Q: An exposed tryptophan sits among the aromatic side chains on the strands of this target, a CSD domain-containing protein.

The target is: MDERETGVVKWFNDKKGYGFISRESGEDVFVHYTSIAGEGFRSLAEGERVEFTIKQDHKGQAAVDVRKL

The starting nanobody is: QGQLVESGGGLVQPGGSLRLSCADAGDSFDSLIMAWYRQAPGKERELVARIVGDGSTTYADFVKGRFTISRDNAKSTLYLQMNSLKPEDTAMYYCARQEPTESGLLTVYWGQGTRVTVSA

This is the structural model for those sequences.
Amino acid sequence: MDERETGVVKWFNDKKGYGFISRESGEDVFVHYTSIAGEGFRSLAEGERVEFTIKQDHKGQAAVDVRKL
Amino acid sequence: QGQLVESGGGLVQPGGSLRLSCADAGDSFDSLIMAWYRQAPGKERELVARIVGDGSTTYADFVKGRFTISRDNAKSTLYLQMNSLKPEDTAMYYCARQEPTESGLLTVYWGQGTRVTVSA
């Protein structure tokens, strides 16, 4: 149902507010800053380990509820 | 939105080169994420290369420096220069426009594909 995956941040562009997370298997998944859990400045760093759920529908796909590990 | 039209595929010998093109008629092309994907018979579609609006690029591990993604924003055209082609590169190659939405999803728009066959 809300299965959590772990991955490693491939890159994140602070100016654009998005990036991609490398998954253990499968294609990199898009992450938008609004989907990063927590308070303060929502950003990710290359190489950072994260936990997330993949949201997908006919309109698109992204990592959601992204938490730094 | 505008239709993505790939071209430049064909039959080439191992070690050869091809240049794929993808035309897109959009007024925000320079801010978009553009990508090439490929799909061999019986396999899943896989990312080959991605380029973002600031020119930053990402390549799949299997590319190993053989392919170069680029774009000409004035012409709204995406390119994939493919060198040192191998039989394993045989696939249908798809242009993709990837749009971040206000809801935080990445929407993907696909072209029809262009076939690349690498065979002796």

How do they meet?

A: Binder V52 rests on that tryptophan, W11, while binder I33, R50, P100 and L106 cover target Y18, F20 and F30. Charged residues ring the patch. Numbering is sequential along each chain, with no antibody scheme. Every structure and outcome here is computed, and none is measured.

Q: Do I to Y at position 33 and L to T at position 105 improve recognition?

A: No, predicted recognition worsens. In CDR1, I33 lies against target Y18; in CDR3, L105 meets target K55, G60 and Q61. The mutant cannot be placed reliably, and either edit could be responsible.

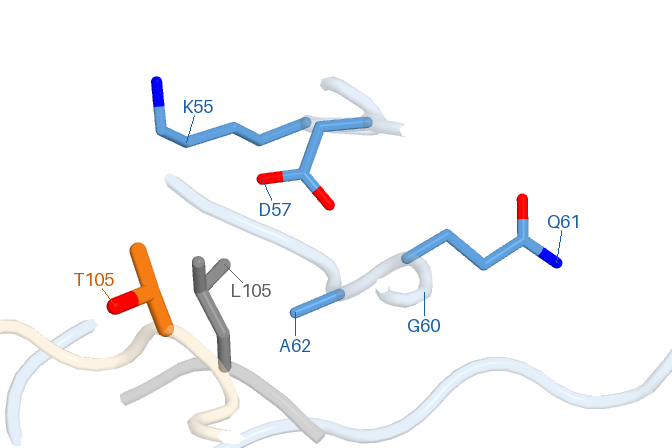
L to T at position 105, with the old side chain gray, the new one orange, and target residues including K55, G60 and Q61 blue. Here and below, any dashes link polar atoms that lie close in one sampled model; a bond that most other predictions lack is treated as absent in the text.

Q: Do R to V at position 50 and L to H at position 106 favour or disfavour binding?

A: They disfavour predicted binding, and the pose is uncertain. Valine cannot make the salt bridge from CDR2's R50 to target E27, and histidine is more polar than CDR3's L106, which covers target F20 and F30.

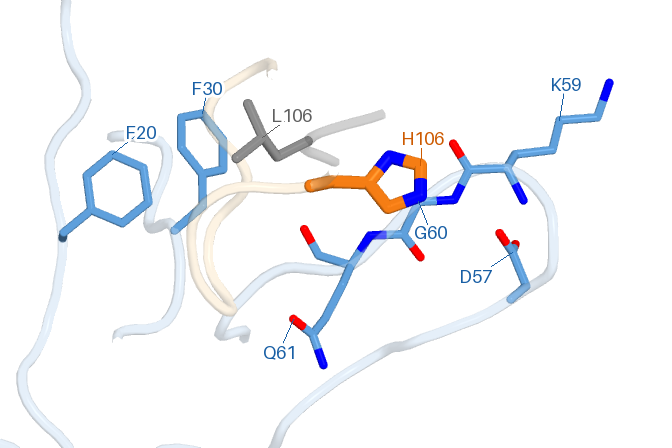
L to H at position 106, overlaid on the earlier pose near target F20, F30 and Q61.

Q: Is L to D at position 106 likely to make the binder stickier?

A: No, it is predicted to be less sticky. No dependable pose emerges, but burying a charge against the target's phenylalanines in place of leucine is probably costly.

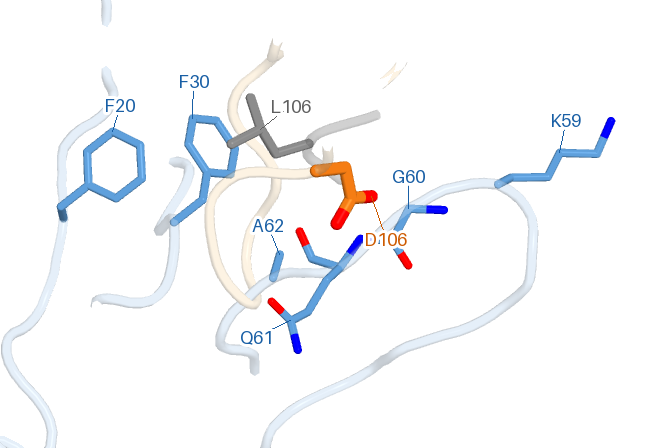
L to D at position 106, overlaid on the earlier pose near target F20, F30 and Q61.

Q: Do T to W at position 58 and T to D at position 107 improve recognition?

A: No, modelled recognition worsens. In CDR2, T58 touches target K10; in CDR3, T107 hydrogen-bonds to the backbone of target K59. The mutant's placement is unresolved, leaving the cause unclear.

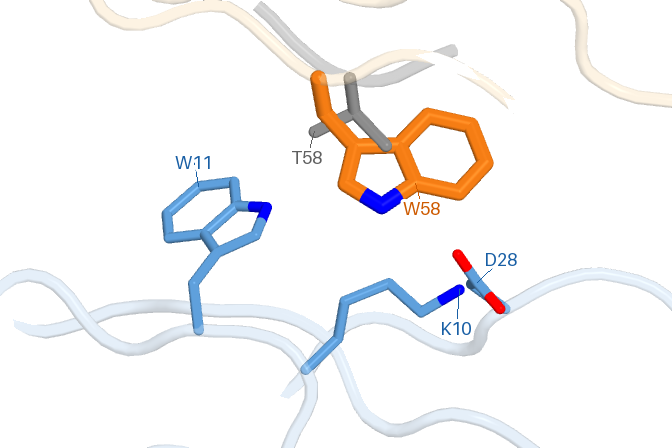
T to W at position 58, with target K10, W11 and D28.

Q: How do D to E at position 54 and L to E at position 106 affect binding?

A: They are predicted to disfavour it. In CDR2, D54 hydrogen-bonds to target N13. The new contacts are uncertain, though another acid facing the target's phenylalanines is a plausible liability.

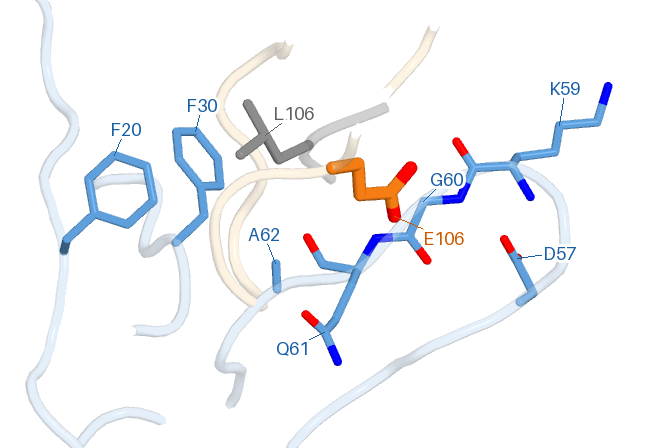
L to E at position 106, overlaid on the earlier pose near target F20, F30 and Q61.

Q: Would L to W at position 106 and T to V at position 107 make it stickier?

A: No, less sticky is the prediction, with no settled pose. Tryptophan may crowd the leucine's space, while valine lacks the hydroxyl that bonds to target K59.

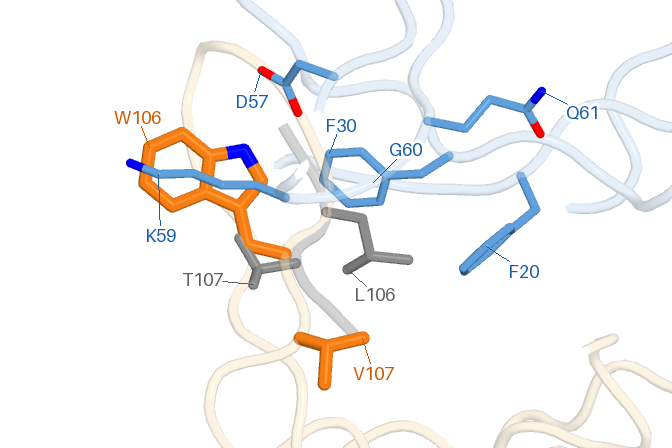
L to W at position 106 and T to V at position 107, with target F20, F30 and K59.

Q: Do R to F at position 50 and G to W at position 104 confer better recognition?

A: No, computed recognition worsens. Phenylalanine cannot pair with target E27, and tryptophan adds bulk where CDR3's G104 only grazes target F30, H32 and A62. Without a trustworthy pose, both explanations are tentative.

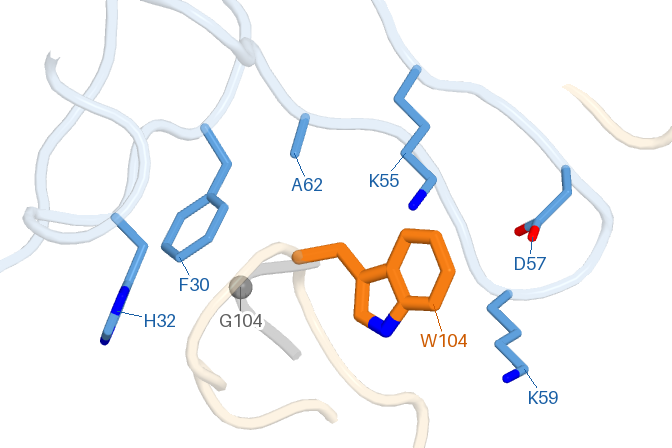
G to W at position 104, with target F30, H32 and A62.

Q: Does T to Y at position 107 favour or disfavour binding?

A: It favours predicted binding, and this mutant replaces the starting design as the incumbent. Tyrosine gives up threonine's bond to the target K59 backbone, but hydrogen-bonds to target D57 and lies along D57, K59 and G60. Binder V108 also gains a backbone hydrogen bond with K59. The ring probably helps by covering more of this turn.

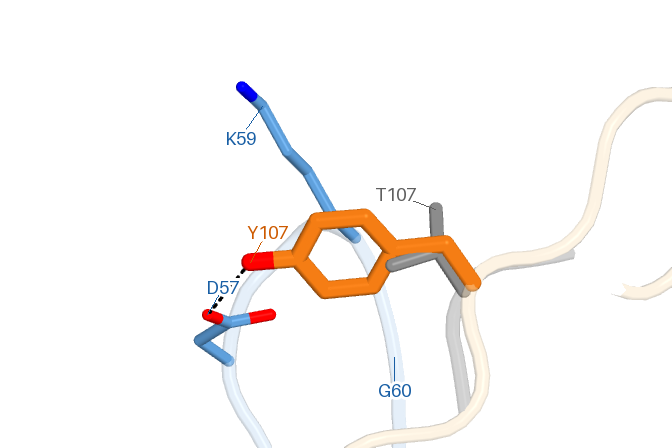
T to Y at position 107, with target D57, K59 and G60.

Q: Are L to D at position 32 and S to R at position 56 likely to make it stickier?

A: Yes, it is predicted to be far stickier, and both edits are kept. Neither old residue has a steady target partner. Now D32 in CDR1 forms a salt bridge with target K16 and a hydrogen bond to Y18, while R56 in CDR2 lies against target W11. Binder T58 loses its hold on target K10. The new contacts plausibly outweigh that, though the credit cannot be divided.

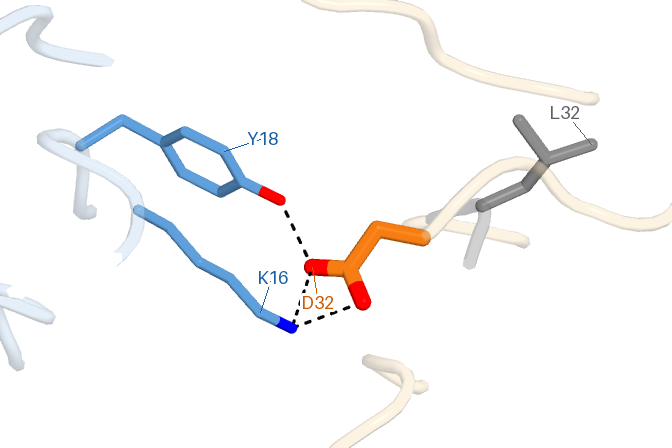
L to D at position 32, with target K16 and Y18.

Q: Do I to Q at position 33 and L to F at position 106 improve recognition?

A: No, predicted recognition worsens greatly. The incumbent's I33 touches target Y18 and F20, and its L106 touches F20 and F30. A polar amide and a rigid ring may suit that surface poorly, but the mutant has no reliable placement.

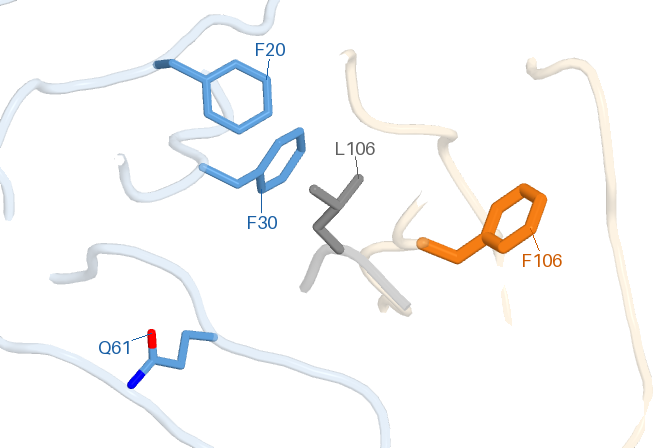
L to F at position 106, with target F20, F30 and Q61.

Q: What do D to E at position 54 and V to T at position 108 do for binding?

A: They favour it in the model, giving a new incumbent. Binder D54 by now only brushes target N13, and V108 in CDR3 has its backbone bond to target K59; neither replacement keeps a steady contact. Binder L105 gains target K59 and G60, while binder Y107 leaves G60. These shifts do not clearly explain the gain.

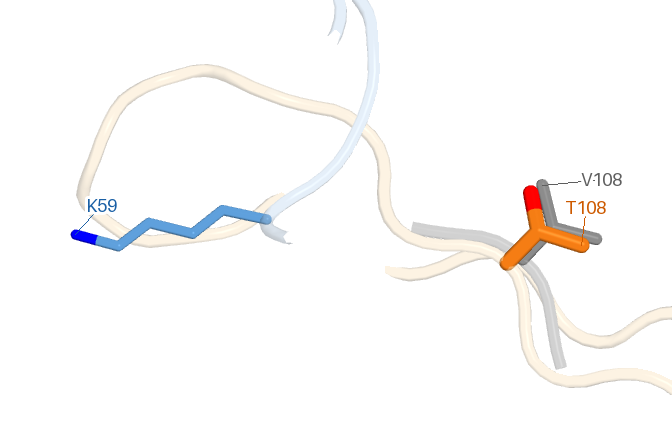
V to T at position 108, with target K59.

Q: Would D to I at position 32 and P to W at position 100 make it stickier?

A: No, it is expected to be much less sticky. In CDR3, tryptophan keeps proline's contacts with target Y18 and F30 and adds H32. But isoleucine loses the bonds to target K16 and Y18, and binder L105 leaves target K59. Lost polar bonds or a reshaped loop could be responsible.

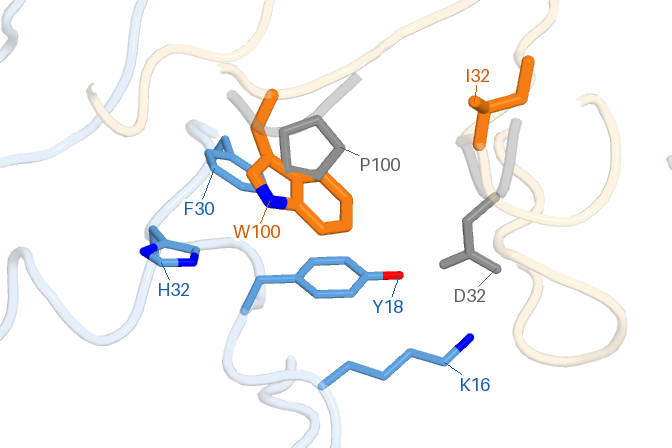
P to W at position 100 and D to I at position 32, with target K16, Y18, F30 and H32.

Q: Do D to L at position 32 and R to S at position 56 improve recognition?

A: No, predicted recognition worsens. Restoring the starting residues removes these positions' contacts with target K16, Y18 and W11. Binder T58 regains target K10, apparently without making up the loss.

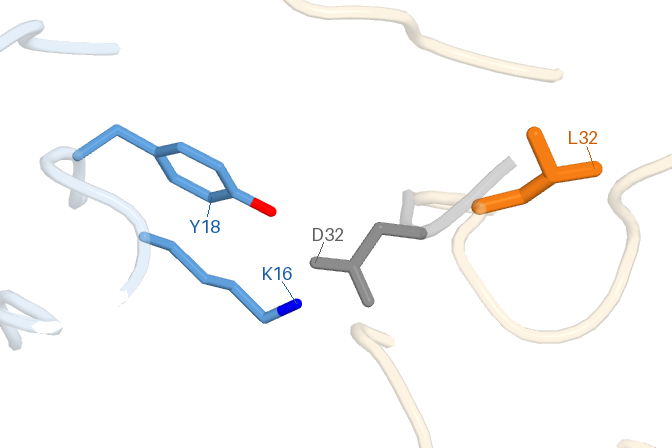
D to L at position 32, with target K16 and Y18.

Q: Do D to Y at position 32 and L to I at position 105 favour or disfavour binding?

A: They strongly disfavour modelled binding. Tyrosine still touches target K16 but lacks the salt bridge and the bond to Y18. Isoleucine keeps target K55, G60 and Q61 but loses K59 and A62, although binder T108 gains a backbone bond with K59. Both charge and shape may matter.

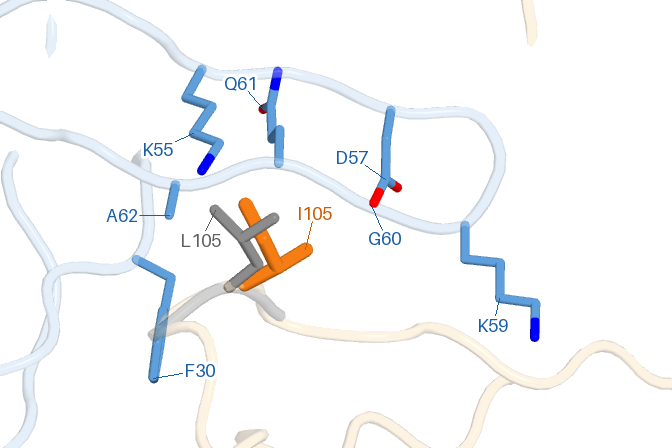
L to I at position 105, with target K55, K59, G60, Q61 and A62.

Q: Are R to W at position 50 and T to D at position 58 likely to make it stickier?

A: No, far less sticky by prediction. Tryptophan contacts target W11 and F20, but target E27 loses its salt bridge and its contacts with the binder's framework residues Y37 and L47. Where threonine made only glancing contact, aspartate pairs with target K10 yet sits near target D28, which may repel it.

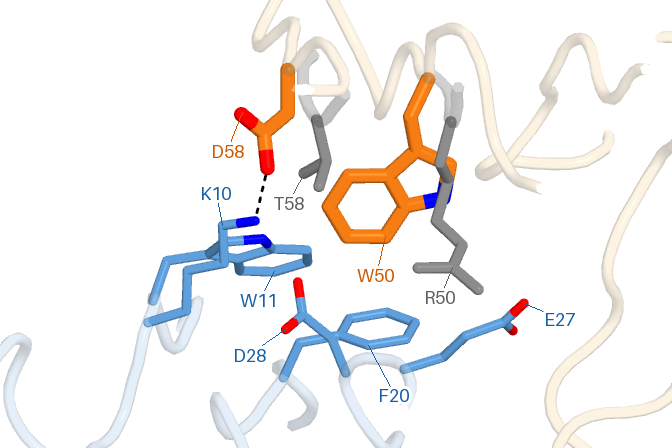
R to W at position 50 and T to D at position 58, with target K10, W11, F20, E27 and D28.

Q: Do T to S at position 58 and L to F at position 106 improve recognition?

A: No, predicted recognition worsens sharply. Serine, like threonine, only skims target K10 and D28. Phenylalanine keeps leucine's contacts with target F20 and F30 and its backbone bond with Q61. However, the binder's neighbouring L105 loses target K59, G60 and A62, while binder Y107 picks up G60. The larger ring may push CDR3 out of position, though a contribution from serine cannot be excluded.

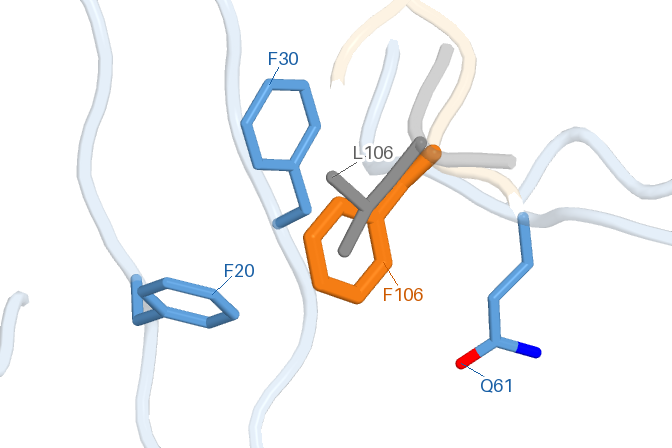
L to F at position 106, with target F20, F30 and Q61.

Q: Does R to Y at position 50 favour or disfavour binding?

A: It disfavours computed binding. Tyrosine stays against target F20 and hydrogen-bonds to D28, probably a poor trade for the E27 salt bridge. Elsewhere, binder Y107 regains target D57 and G60, while binder L105 loses K59 and G60.

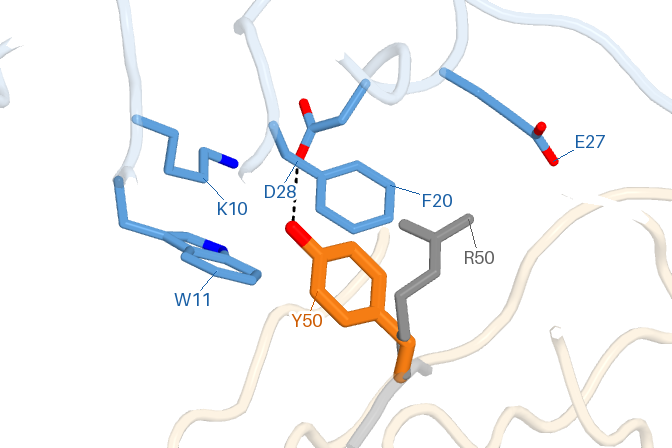
R to Y at position 50, with target F20, E27 and D28.

Q: Is R to N at position 56 likely to make the binder stickier?

A: No, predicted stickiness is about unchanged, and the incumbent stays. Asparagine still lies against target W11 and adds a hydrogen bond to it, while binder T58 regains target K10. A positive charge therefore seems unnecessary at this position.

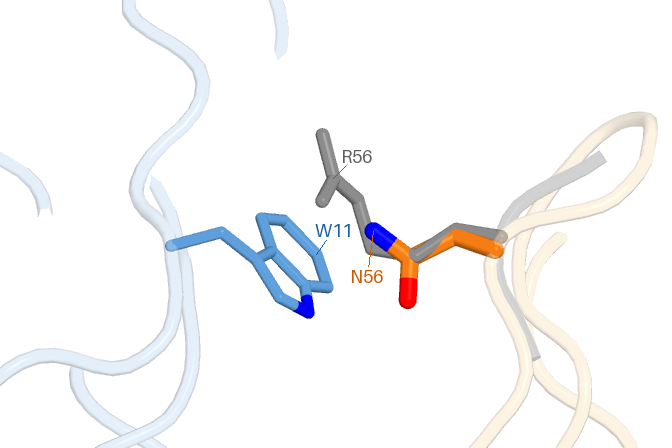
R to N at position 56, with target W11.

Q: Which design is best overall?

A: The incumbent, which carries T to Y at position 107, L to D at position 32, S to R at position 56, D to E at position 54 and V to T at position 108. It is predicted to be far better than the starting nanobody, and its interface is modelled with confidence.

Its sequence is: QGQLVESGGGLVQPGGSLRLSCADAGDSFDSDIMAWYRQAPGKERELVARIVGEGRTTYADFVKGRFTISRDNAKSTLYLQMNSLKPEDTAMYYCARQEPTESGLLYTYWGQGTRVTVSA

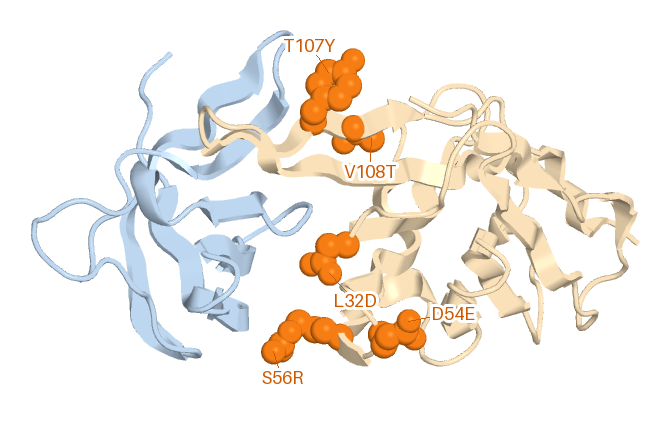
The whole final complex, with the target pale blue, the binder pale orange, and side chains that differ from the start as orange spheres.

Q: What does this target want from a binder?

A: The predictions favour modestly sized nonpolar side chains over the aromatic patch: binder I33, P100 and L106 on target Y18, F20 and F30, and binder V52 on target W11. Every mutant that replaces L106 fares worse, so acids and rings are best avoided there, although only aspartate is tried alone.

Around the patch, they favour matching charges: binder R50 with target E27, supported by binder Y37 and L47, and binder D32 with target K16. No mutant that removes either charge holds its ground, even when a large aromatic residue adds contacts.

Along the target's stretch from K55 to A62, they favour leucine at binder position 105 and tyrosine at 107. Binder position 56 can meet target W11 with either arginine or asparagine. Binder E54 and T108 help as a pair, for reasons the contacts leave open.